# CDR mutations in an antibody Fv designed against the glucitol operon activator protein

The target is the glucitol operon activator protein of Escherichia coli.

Target sequence: MVSALITVAVIAWCAQLALGGWQISRFNRAFDTLCQQGRVGVGRSSGRFKPRVVVAIALDDQQRIVDTLFMKGLTVFARPQKIPAITGMHAGDLQPDVIFPHDPLSQNALSLALKLKRG

The site considered here centers on the helices and loops from target P84 to P101, with Q62 to R64 and K115 to K117 nearby. It mixes nonpolar, polar and charged side chains.

The binder is an antibody Fv, numbered sequentially along each of its chains, VH and VL.

Starting design: VH: QVQLVQSGAEVKKPGASVKVSCKASGYSITYLIIHWVRQAPGQGLEWMGRIFPKLGLTKYAPRLQDRVTMTRDTSTSTVYMELSSLRSEDTAVYYCARLLKYYSERDYWGQGTTVTVSS VL: DVVMTQSPLSLPVTLGQPASISCKSSQSLDYGDLPSDLNWFQQRPGQSPRRLIYEVSNRSSGVPDRFSGSGSGTDFTLKISRVEAEDVGVYYCMQMTQTPFTFGQGTRLEIK

Backbone model:
């Protein structure tokens, strides 16, 4: 009985480590692909806490968004996604409340990605 | 370079509807966020709402939301603003505009469309 | 709704002299660490409006450096260091921090 509980806990702990490693690897690959396409601005949600939000955008020399990276989540199951709605858009036209209408954390992350990229 | 060309002046009776068009010249309107702003004779500016044509996402000023509808036709690079149940106080010049939030690129304004509501 | 109140509403100015226009909001336009989305527009007679200042203090492209903006919270100011004849028109502040976006009443700048 006790050994079965310990075995389950060890399996769960190992699974969590493997999923976390996989998540980091997938994020790093997605981010590296983004950086190869242009200048990248990154924003993380600030303020309270969960869930964490990361937004990255890649811009060409004409300030158009050529690729995006979006990750929102509380756990190791969160995975990087694209924001296809804004690809091809001028960065100057972005209004975070239009893109994320009921998600202030994502709005803030996108705003920071735009601001920090500009310097 | 980019121009926003609006439809011509209109005269309407109270209770009718008006539909004003705004077409981007030399650039796809699909990726622009287009605002509508009106100005009554001798008065200030009033924001009516905005549209993001790629997704058809709209936000209207609460004062007008029961009477205003904004639509788009991405194949012709055109957005439309329709105002129903016209009253004499709706007599104004109606502008479409691209208003940038995060970059110093120039805004683009349409030439304005005069709508006159009279009995 | 955020009410934007401008003063003065009429501003006669001698050529070459400075001008200052105040804009006050009914609510703070602060948004965390981000600049307030407070804008200044100019409308010359018979023309469409044009933006002079975005995010409180940044000049739009092609705007002369005699125009400057400042402020925070609820109090914002547009300054023209030396008024020129081409500056005649109506000036509006506009907040784009929250919908509905709202303009001030306008300040008519005239040359004495």
């Amino acid at each position: 009985m006790v050994s079965a509980l310990i075995t389950v806990a060890v399996i769960a702990w190992c699974a969590q480590l493997a999923l976390g490693g996989w998540q980091i690897s997938r994020f790093n690959r997605a981010f590296d692909t983004l950086c190869q396409q242009g200048r990248v601005g990154v924003g993380r949600s600030s303020g309270r806490f969960k869930p964490r939000v990361v937004v990255a955008i890649a811009l060409d020399d004409q300030q158009r968004i050529v690729d995006t990276l979006f990750m929102k989540g509380l756990t190791v199951f969160a995975r990087p996604q694209k924001i296809p709605a804004i690809t091809g858009m001028h960065a100057g036209d972005l209004q975070p409340d239009v893109i994320f209408p009921h998600d202030p954390l994502s709005q803030n992350a996108l705003s920071l990605a735009l601001k920090l990229k500009r310097g | 370079q980019v121009q926003l060309v609006q439809s011509g002046a209109e005269v309407k009776k109270p209770g009718a509807s008006v539909k004003v068009s705004c077409k981007a010249s030399g650039y796809s309107i699909t990726y622009l966020i287009i605002h509508w702003v009106r100005q009554a004779p001798g008065q200030g500016l009033e924001w009516m709402g905005r549209i993001f044509p790629k997704l058809g996402l709209t936000k209207y000023a609460p004062r007008l939301q029961d009477r205003v509808t904004m639509t788009r036709d991405t194949s012709t690079s055109t957005v439309y603003m329709e105002l129903s149940s016209l009253r004499s106080e709706d007599t104004a010049v109606y502008y479409c505009a691209r208003l940038l939030k995060y970059y110093s690129e120039r805004d683009y304004w349409g030439q304005g469309t005069t709508v006159t509501v009279s009995s | 709704d955020v009410v934007m109140t401008q003063s003065p509403l009429s501003l006669p100015v001698t050529l070459g002299q400075p001008a200052s226009i105040s804009c006050k909001s009914s609510q703070s336009l602060d948004y965390g660490d981000l600049p307030s989305d407070l804008n200044w527009f100019q409308q010359r007679p018979g023309q469409s409006p044009r933006r002079l200042i975005y995010e409180v203090s940044n000049r739009s492209s092609g705007v002369p450096d005699r125009f400057s903006g400042s402020g925070s919270g609820t109090d914002f100011t547009l300054k023209i260091s030396r008024v020129e004849a081409e500056d005649v028109g109506v000036y509006y502040c506009m907040q784009m921090t929250q919908t509905p976006f709202t303009f001030g009443q306008g300040t008519r700048l005239e040359i004495k």

All structures and changes in binding described here are computational predictions, not experimental observations. Each mutant is compared with its parent, the best design up to that point. The first parent is the starting design, which cannot be placed on the target with confidence.

## VH F52V and VL P35Q

The mutant carrying VH F52V and VL P35Q ranks lower than the parent. It trades an aromatic ring in CDR-H2 for a small branched side chain and removes a backbone-restraining proline from CDR-L1. Neither design has a reliable pose, so contacts cannot explain the result.

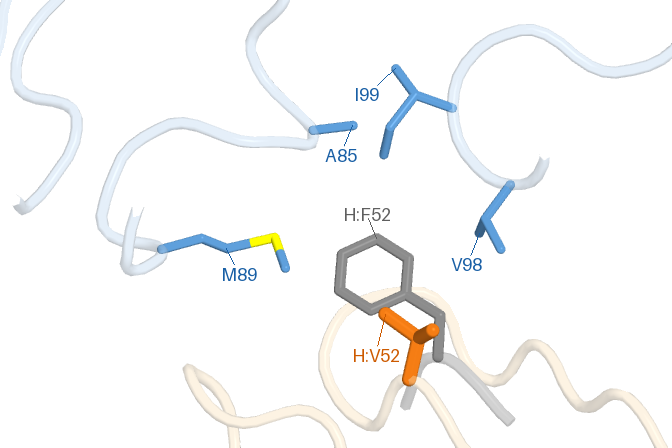
VH F52V, with the old side chain in gray, the new one in orange and target A85, M89, V98 and I99 in blue. Only one of the repeated predictions is pictured each time, with dashes for its possible hydrogen bonds; a bond that most other predictions lack is treated as absent in the text.

## VH I33L and VH L100N

With VH I33L and VH L100N, computed binding goes down. The first mutation moves a branch point in a CDR-H1 side chain, and the second puts a polar amide in place of a CDR-H3 leucine. Loss of nonpolar surface is a possible cause, but the placement remains uncertain.

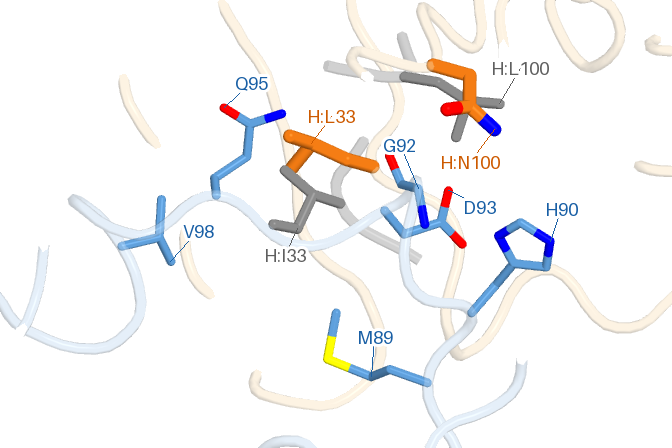
VH I33L and VH L100N with target M89, H90, G92, D93, Q95 and V98.

## VH L32N and VH I33S

Combining VH L32N with VH I33S gives a poorer predicted binder. Adjacent hydrophobic residues in CDR-H1 become polar, which could weaken packing within the loop or against the target. There is no dependable complex to distinguish these possibilities.

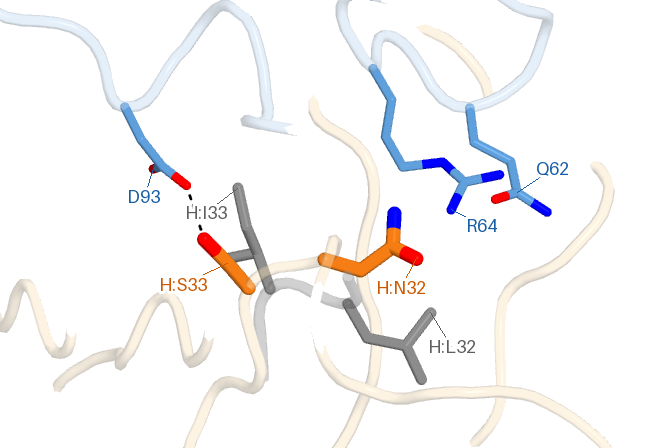
VH I33S and VH L32N, with the parent overlaid on the mutant's pose, beside target Q62, R64 and D93.

## VH E105T and VL P35E

VH E105T together with VL P35E lowers computed binding. A carboxylate leaves CDR-H3 and another appears in CDR-L1, where it displaces proline. The Fv still has no settled position, so neither charge can be assigned a target partner.

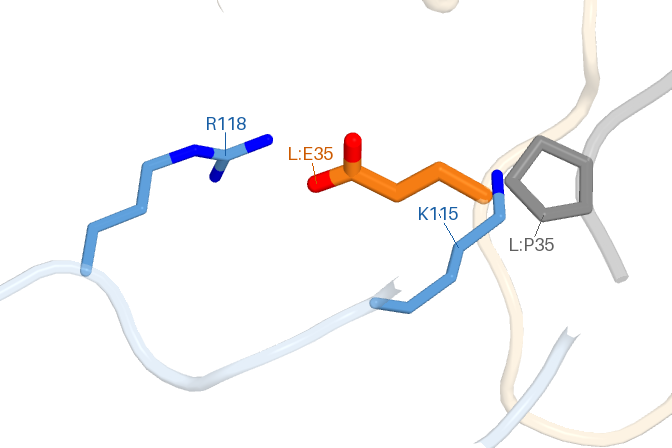
VL P35E with target K115 and R118.

## VH Y103F and VH S104D

The VH Y103F and VH S104D mutant ranks below the parent. CDR-H3 keeps its aromatic ring at position 103 but loses the hydroxyl, and it gains a negative charge next door. The poses are too uncertain to show which change matters.

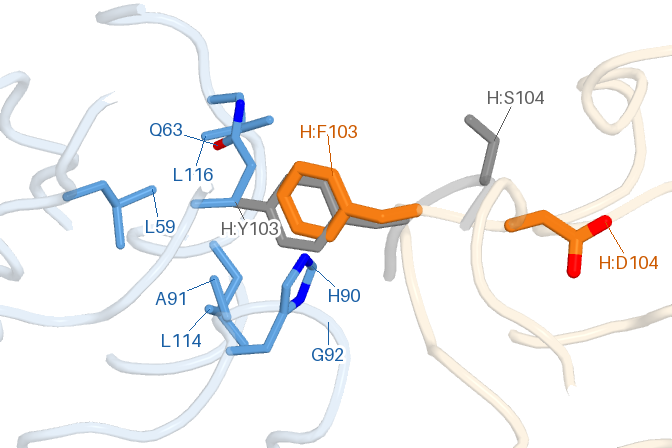
VH Y103F and VH S104D among target residues including Q63, H90, A91 and G92.

## VH Y31T, VH K54F and VH R98H

Computed binding falls when VH Y31T, VH K54F and VH R98H are introduced together. CDR-H1 loses a ring, CDR-H2 exchanges a positive charge for one, and CDR-H3 replaces arginine with a shorter, mostly neutral histidine. No trustworthy contacts are available for either design.

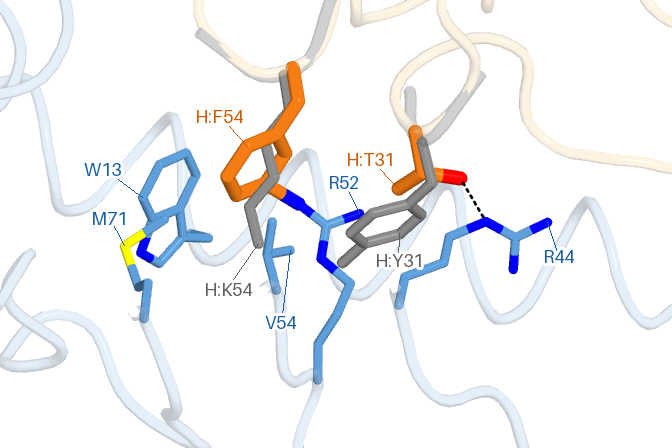
VH K54F and VH Y31T, with the parent overlaid on the mutant's pose, beside target W13, R44, R52, V54 and M71.

## VH L55W and VH Y103Q

VH L55W with VH Y103Q makes a poorer predicted binder. Tryptophan adds bulk to CDR-H2, while glutamine keeps hydrogen-bonding capacity in CDR-H3 but gives up the aromatic face. The binding geometry stays unresolved, and so does the cause.

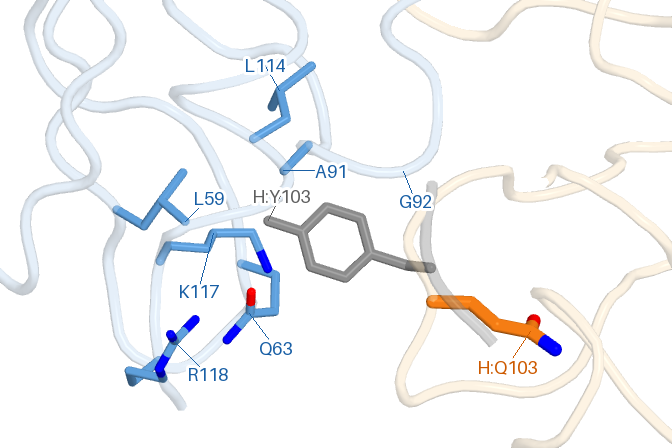
VH Y103Q among target residues including Q63, A91, G92 and K117.

## VH L32Y and VH Y102M

Pairing VH L32Y with VH Y102M moves the design down in rank. CDR-H1 gains an aromatic ring and CDR-H3 trades one for a flexible thioether, again without a convincing pose. The starting design remains the parent.

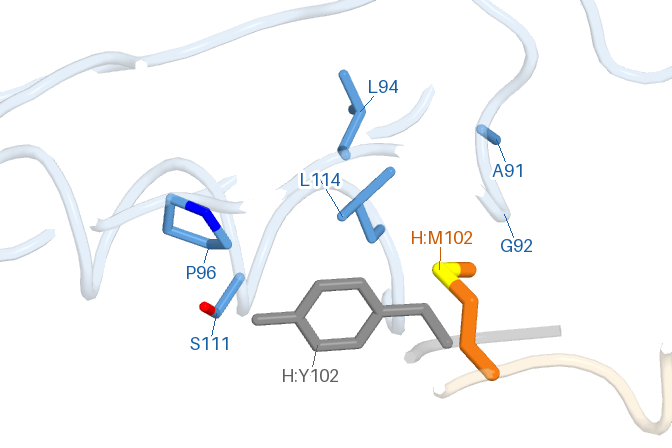
VH Y102M with target A91, G92, L94, P96, S111 and L114.

## VH T30L, VH Y102G and VL L34F

The mutant with VH T30L, VH Y102G and VL L34F is a better predicted binder and becomes the parent. Unlike its predecessor, it adopts a pose definite enough to interpret. VL F34 in CDR-L1 rests against target L112, K115 and L116, where the leucines and the lysine's hydrocarbon stem suit an aromatic ring. VH G102 only grazes target R118, and VH L30 makes no persistent contact.

The phenylalanine may supply useful packing, while glycine may remove an obstructing side chain or let CDR-H3 bend differently. Because the mutations arrive together, none can be credited alone.

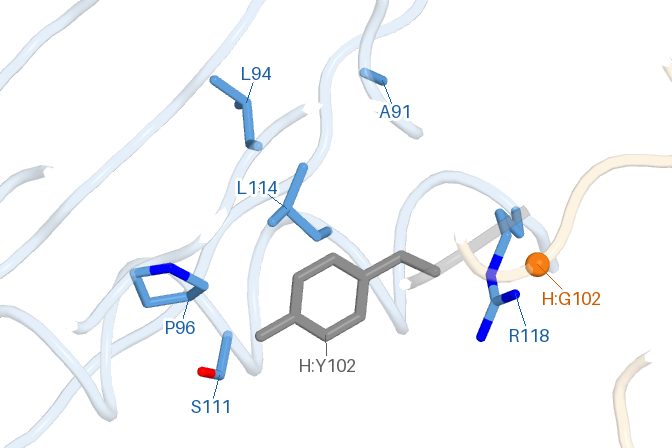
VH Y102G with target A91, L94, P96, S111, L114 and R118.

## VH K59H, VH L100K and VH Y103T

With VH K59H, VH L100K and VH Y103T, computed binding drops sharply, and the parent is kept. In the parent, VH L100 lies against target H90, G92 and D93. VH Y103 covers target Q63, H90, A91, G92 and R118 and hydrogen-bonds to K117, whereas VH K59 only brushes target D97 and V98.

The mutant can no longer be placed reliably. The CDR-H3 changes are the likelier cause, since threonine lacks tyrosine's reach and lysine brings a charge into a packed position. The proximity of acidic target D93 is not enough to rescue this combination.

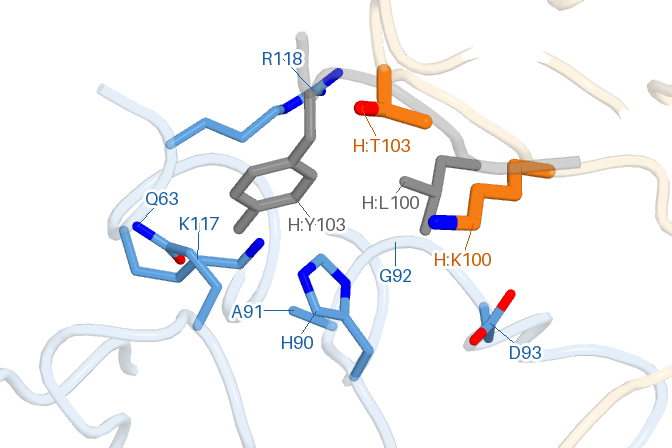
VH Y103T and VH L100K with target Q63, H90, A91, G92, D93, K117 and R118.

## VH L57A and VL Q98K

VH L57A with VL Q98K ranks higher, and both mutations are carried forward. In CDR-H2, alanine sits against target V98 just as leucine does. VL position 98, in CDR-L3, has no lasting contact with either side chain, and elsewhere the hydrogen bond from VH Y103 to target K117 is lost.

These contacts do not readily explain the gain. A smaller residue may fit more comfortably beside target V98, but an indirect effect of the new lysine is also possible.

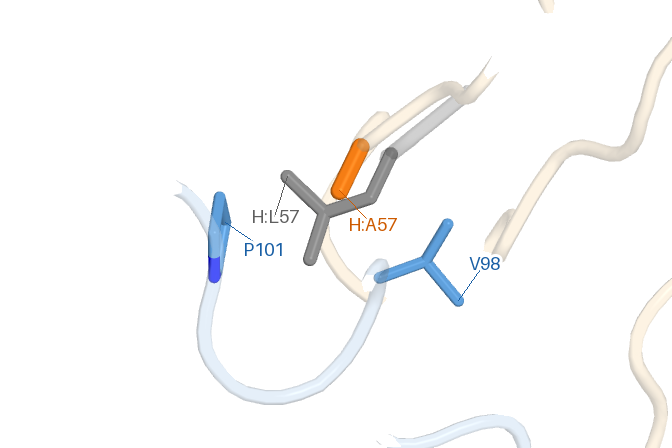
VH L57A with target V98 and P101.

## VH R50Y and VL T99N

Computed binding goes up with VH R50Y and VL T99N, making this mutant the parent. VH R50 in CDR-H2 forms a salt bridge with target D97, hydrogen-bonds to Q95 and contacts Q95 and V98. Tyrosine instead lies across target Q95, D97 and V98 and hydrogen-bonds to D97. VL N99, like the threonine it replaces, makes only marginal contact with target D97. The bond from VH Y103 to target K117 returns.

A ring tipped with a hydroxyl plausibly suits this mixed patch, providing a packing surface while still satisfying the carboxylate. The VL mutation may contribute as well.

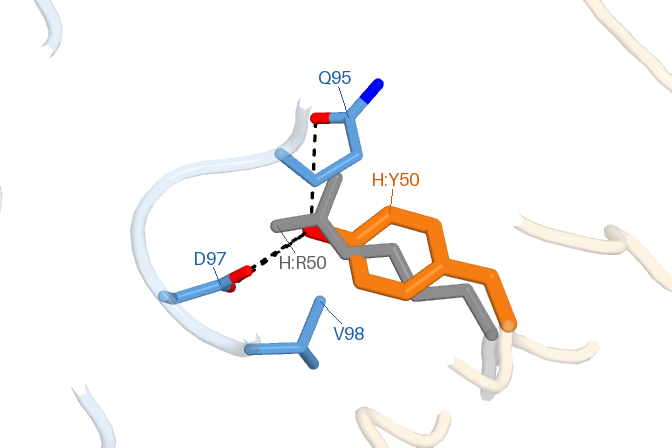
VH R50Y with target Q95, D97 and V98.

## VH Y31V and VH K54I

VH Y31V and VH K54I yield a much poorer predicted binder, so neither is retained. In the parent, VH Y31 lies over target G88 and M89, and VH K54 leans on target A85. The mutant has no well-defined pose.

A flat ring can cover the exposed backbone at a glycine, and lysine offers a long, adaptable stem. The shorter, beta-branched replacements may fail to reach these surfaces despite being hydrophobic, although their separate effects are unknown.

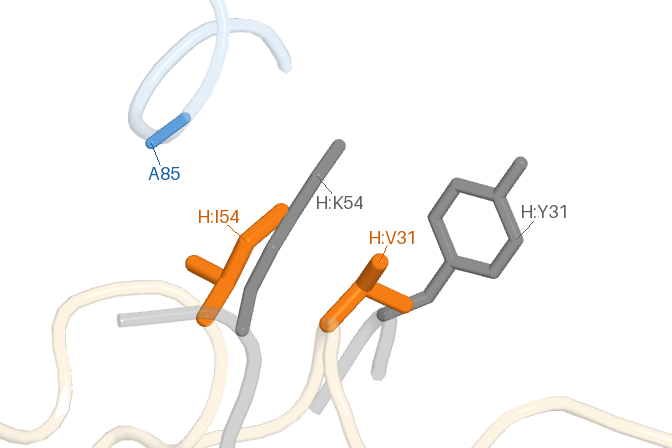
VH Y31V and VH K54I, with the parent overlaid on the mutant's pose, beside target A85.

## VH Y50R and VH A57L

The reversions VH Y50R and VH A57L together rank far below the parent and are discarded. Arginine recovers its salt bridge with target D97 and its hydrogen bond to Q95 but lacks tyrosine's packing against D97. Leucine still meets target V98. New hydrogen bonds join VH H35 to target Q95 and VH K54 to the backbone of target P84. Meanwhile, VH I33 exchanges target L94 for V98, and packing is lost between VH F52 and target A85 and between VH R98 and target D93.

The added hydrogen bonds apparently do not compensate for the rearranged packing. Since VL K98 and VL N99 are unchanged, this mutant shows that VH Y50 and VH A57 are favored as a pair, without separating them.

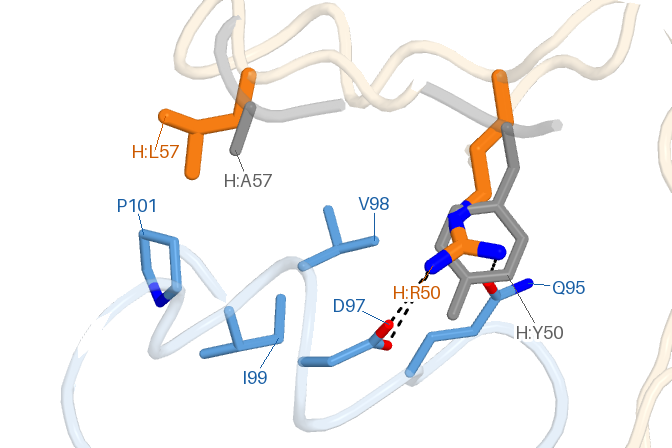
VH Y50R and VH A57L with target Q95, D97, V98, I99 and P101.

## VH Y31E and VH A57L

VH Y31E combined with VH A57L sends computed binding steeply down, and the parent stands. Where tyrosine covers target G88 and M89, glutamate scarcely reaches M89. VH L57 keeps the contact with target V98. Elsewhere, VH Y50 stops packing against target D97, VH E105 stops packing against target H90, and VH Y103 loses its bond to target K117.

The mutant gains a salt bridge from VL E55 to target K115, plus hydrogen bonds from the VH G102 backbone to target K117 and from VL N99 to target D97. Again, new polar contacts seem not to offset lost packing. Every mutant lacking VH Y31 ranks lower, as do both that restore VH L57, but neither change is tested alone.

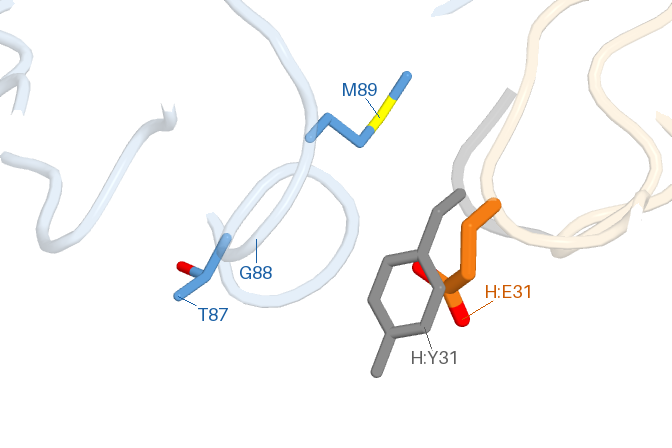
VH Y31E with target T87, G88 and M89.

## The final design and what the predictions favor

The best design is the mutant that introduces VH R50Y and VL T99N, which also inherits VH T30L, L57A and Y102G and VL L34F and Q98K. It is a far better predicted binder than the starting design, although its interface is modelled with only moderate confidence.

Final design: VH: QVQLVQSGAEVKKPGASVKVSCKASGYSILYLIIHWVRQAPGQGLEWMGYIFPKLGATKYAPRLQDRVTMTRDTSTSTVYMELSSLRSEDTAVYYCARLLKGYSERDYWGQGTTVTVSS VL: DVVMTQSPLSLPVTLGQPASISCKSSQSLDYGDFPSDLNWFQQRPGQSPRRLIYEVSNRSSGVPDRFSGSGSGTDFTLKISRVEAEDVGVYYCMQMTKNPFTFGQGTRLEIK

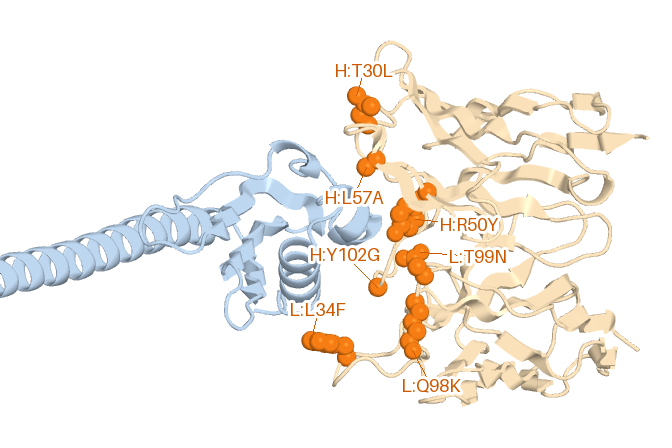
The final complex, with the target in pale blue, the binder in pale orange and side chains that differ from the start as orange spheres.

The predictions favor aromatic side chains spread across the site: VH Y31 on target G88 and M89, VH F52 on target A85, M89, V98 and I99, and VL Y31 and F34 around target K115. Tyrosine appears especially suitable where packing and hydrogen bonding coincide, as with VH Y50 at target D97 and VH Y103 between target H90 and K117. Aliphatic VH I33 and L100 cover the stretch from target M89 to Q95. Small residues at VH 57 and 102 belong to favored combinations.

Polar contacts complete the modelled interface. VH R98 forms a salt bridge with target D93, VH E105 hydrogen-bonds to target H90, VH Y27 bonds to target R64, and the VH K101 backbone pairs with that of target G92.

The predictions disfavor combinations that strip the rings from VH 31, 52 or 103, put polar side chains at VH 33 or 100, or restore leucine at VH 57, with or without arginine at VH 50. These preferences are inferred from grouped mutations, but together they favor preserving close packing over adding salt bridges or hydrogen bonds at its expense.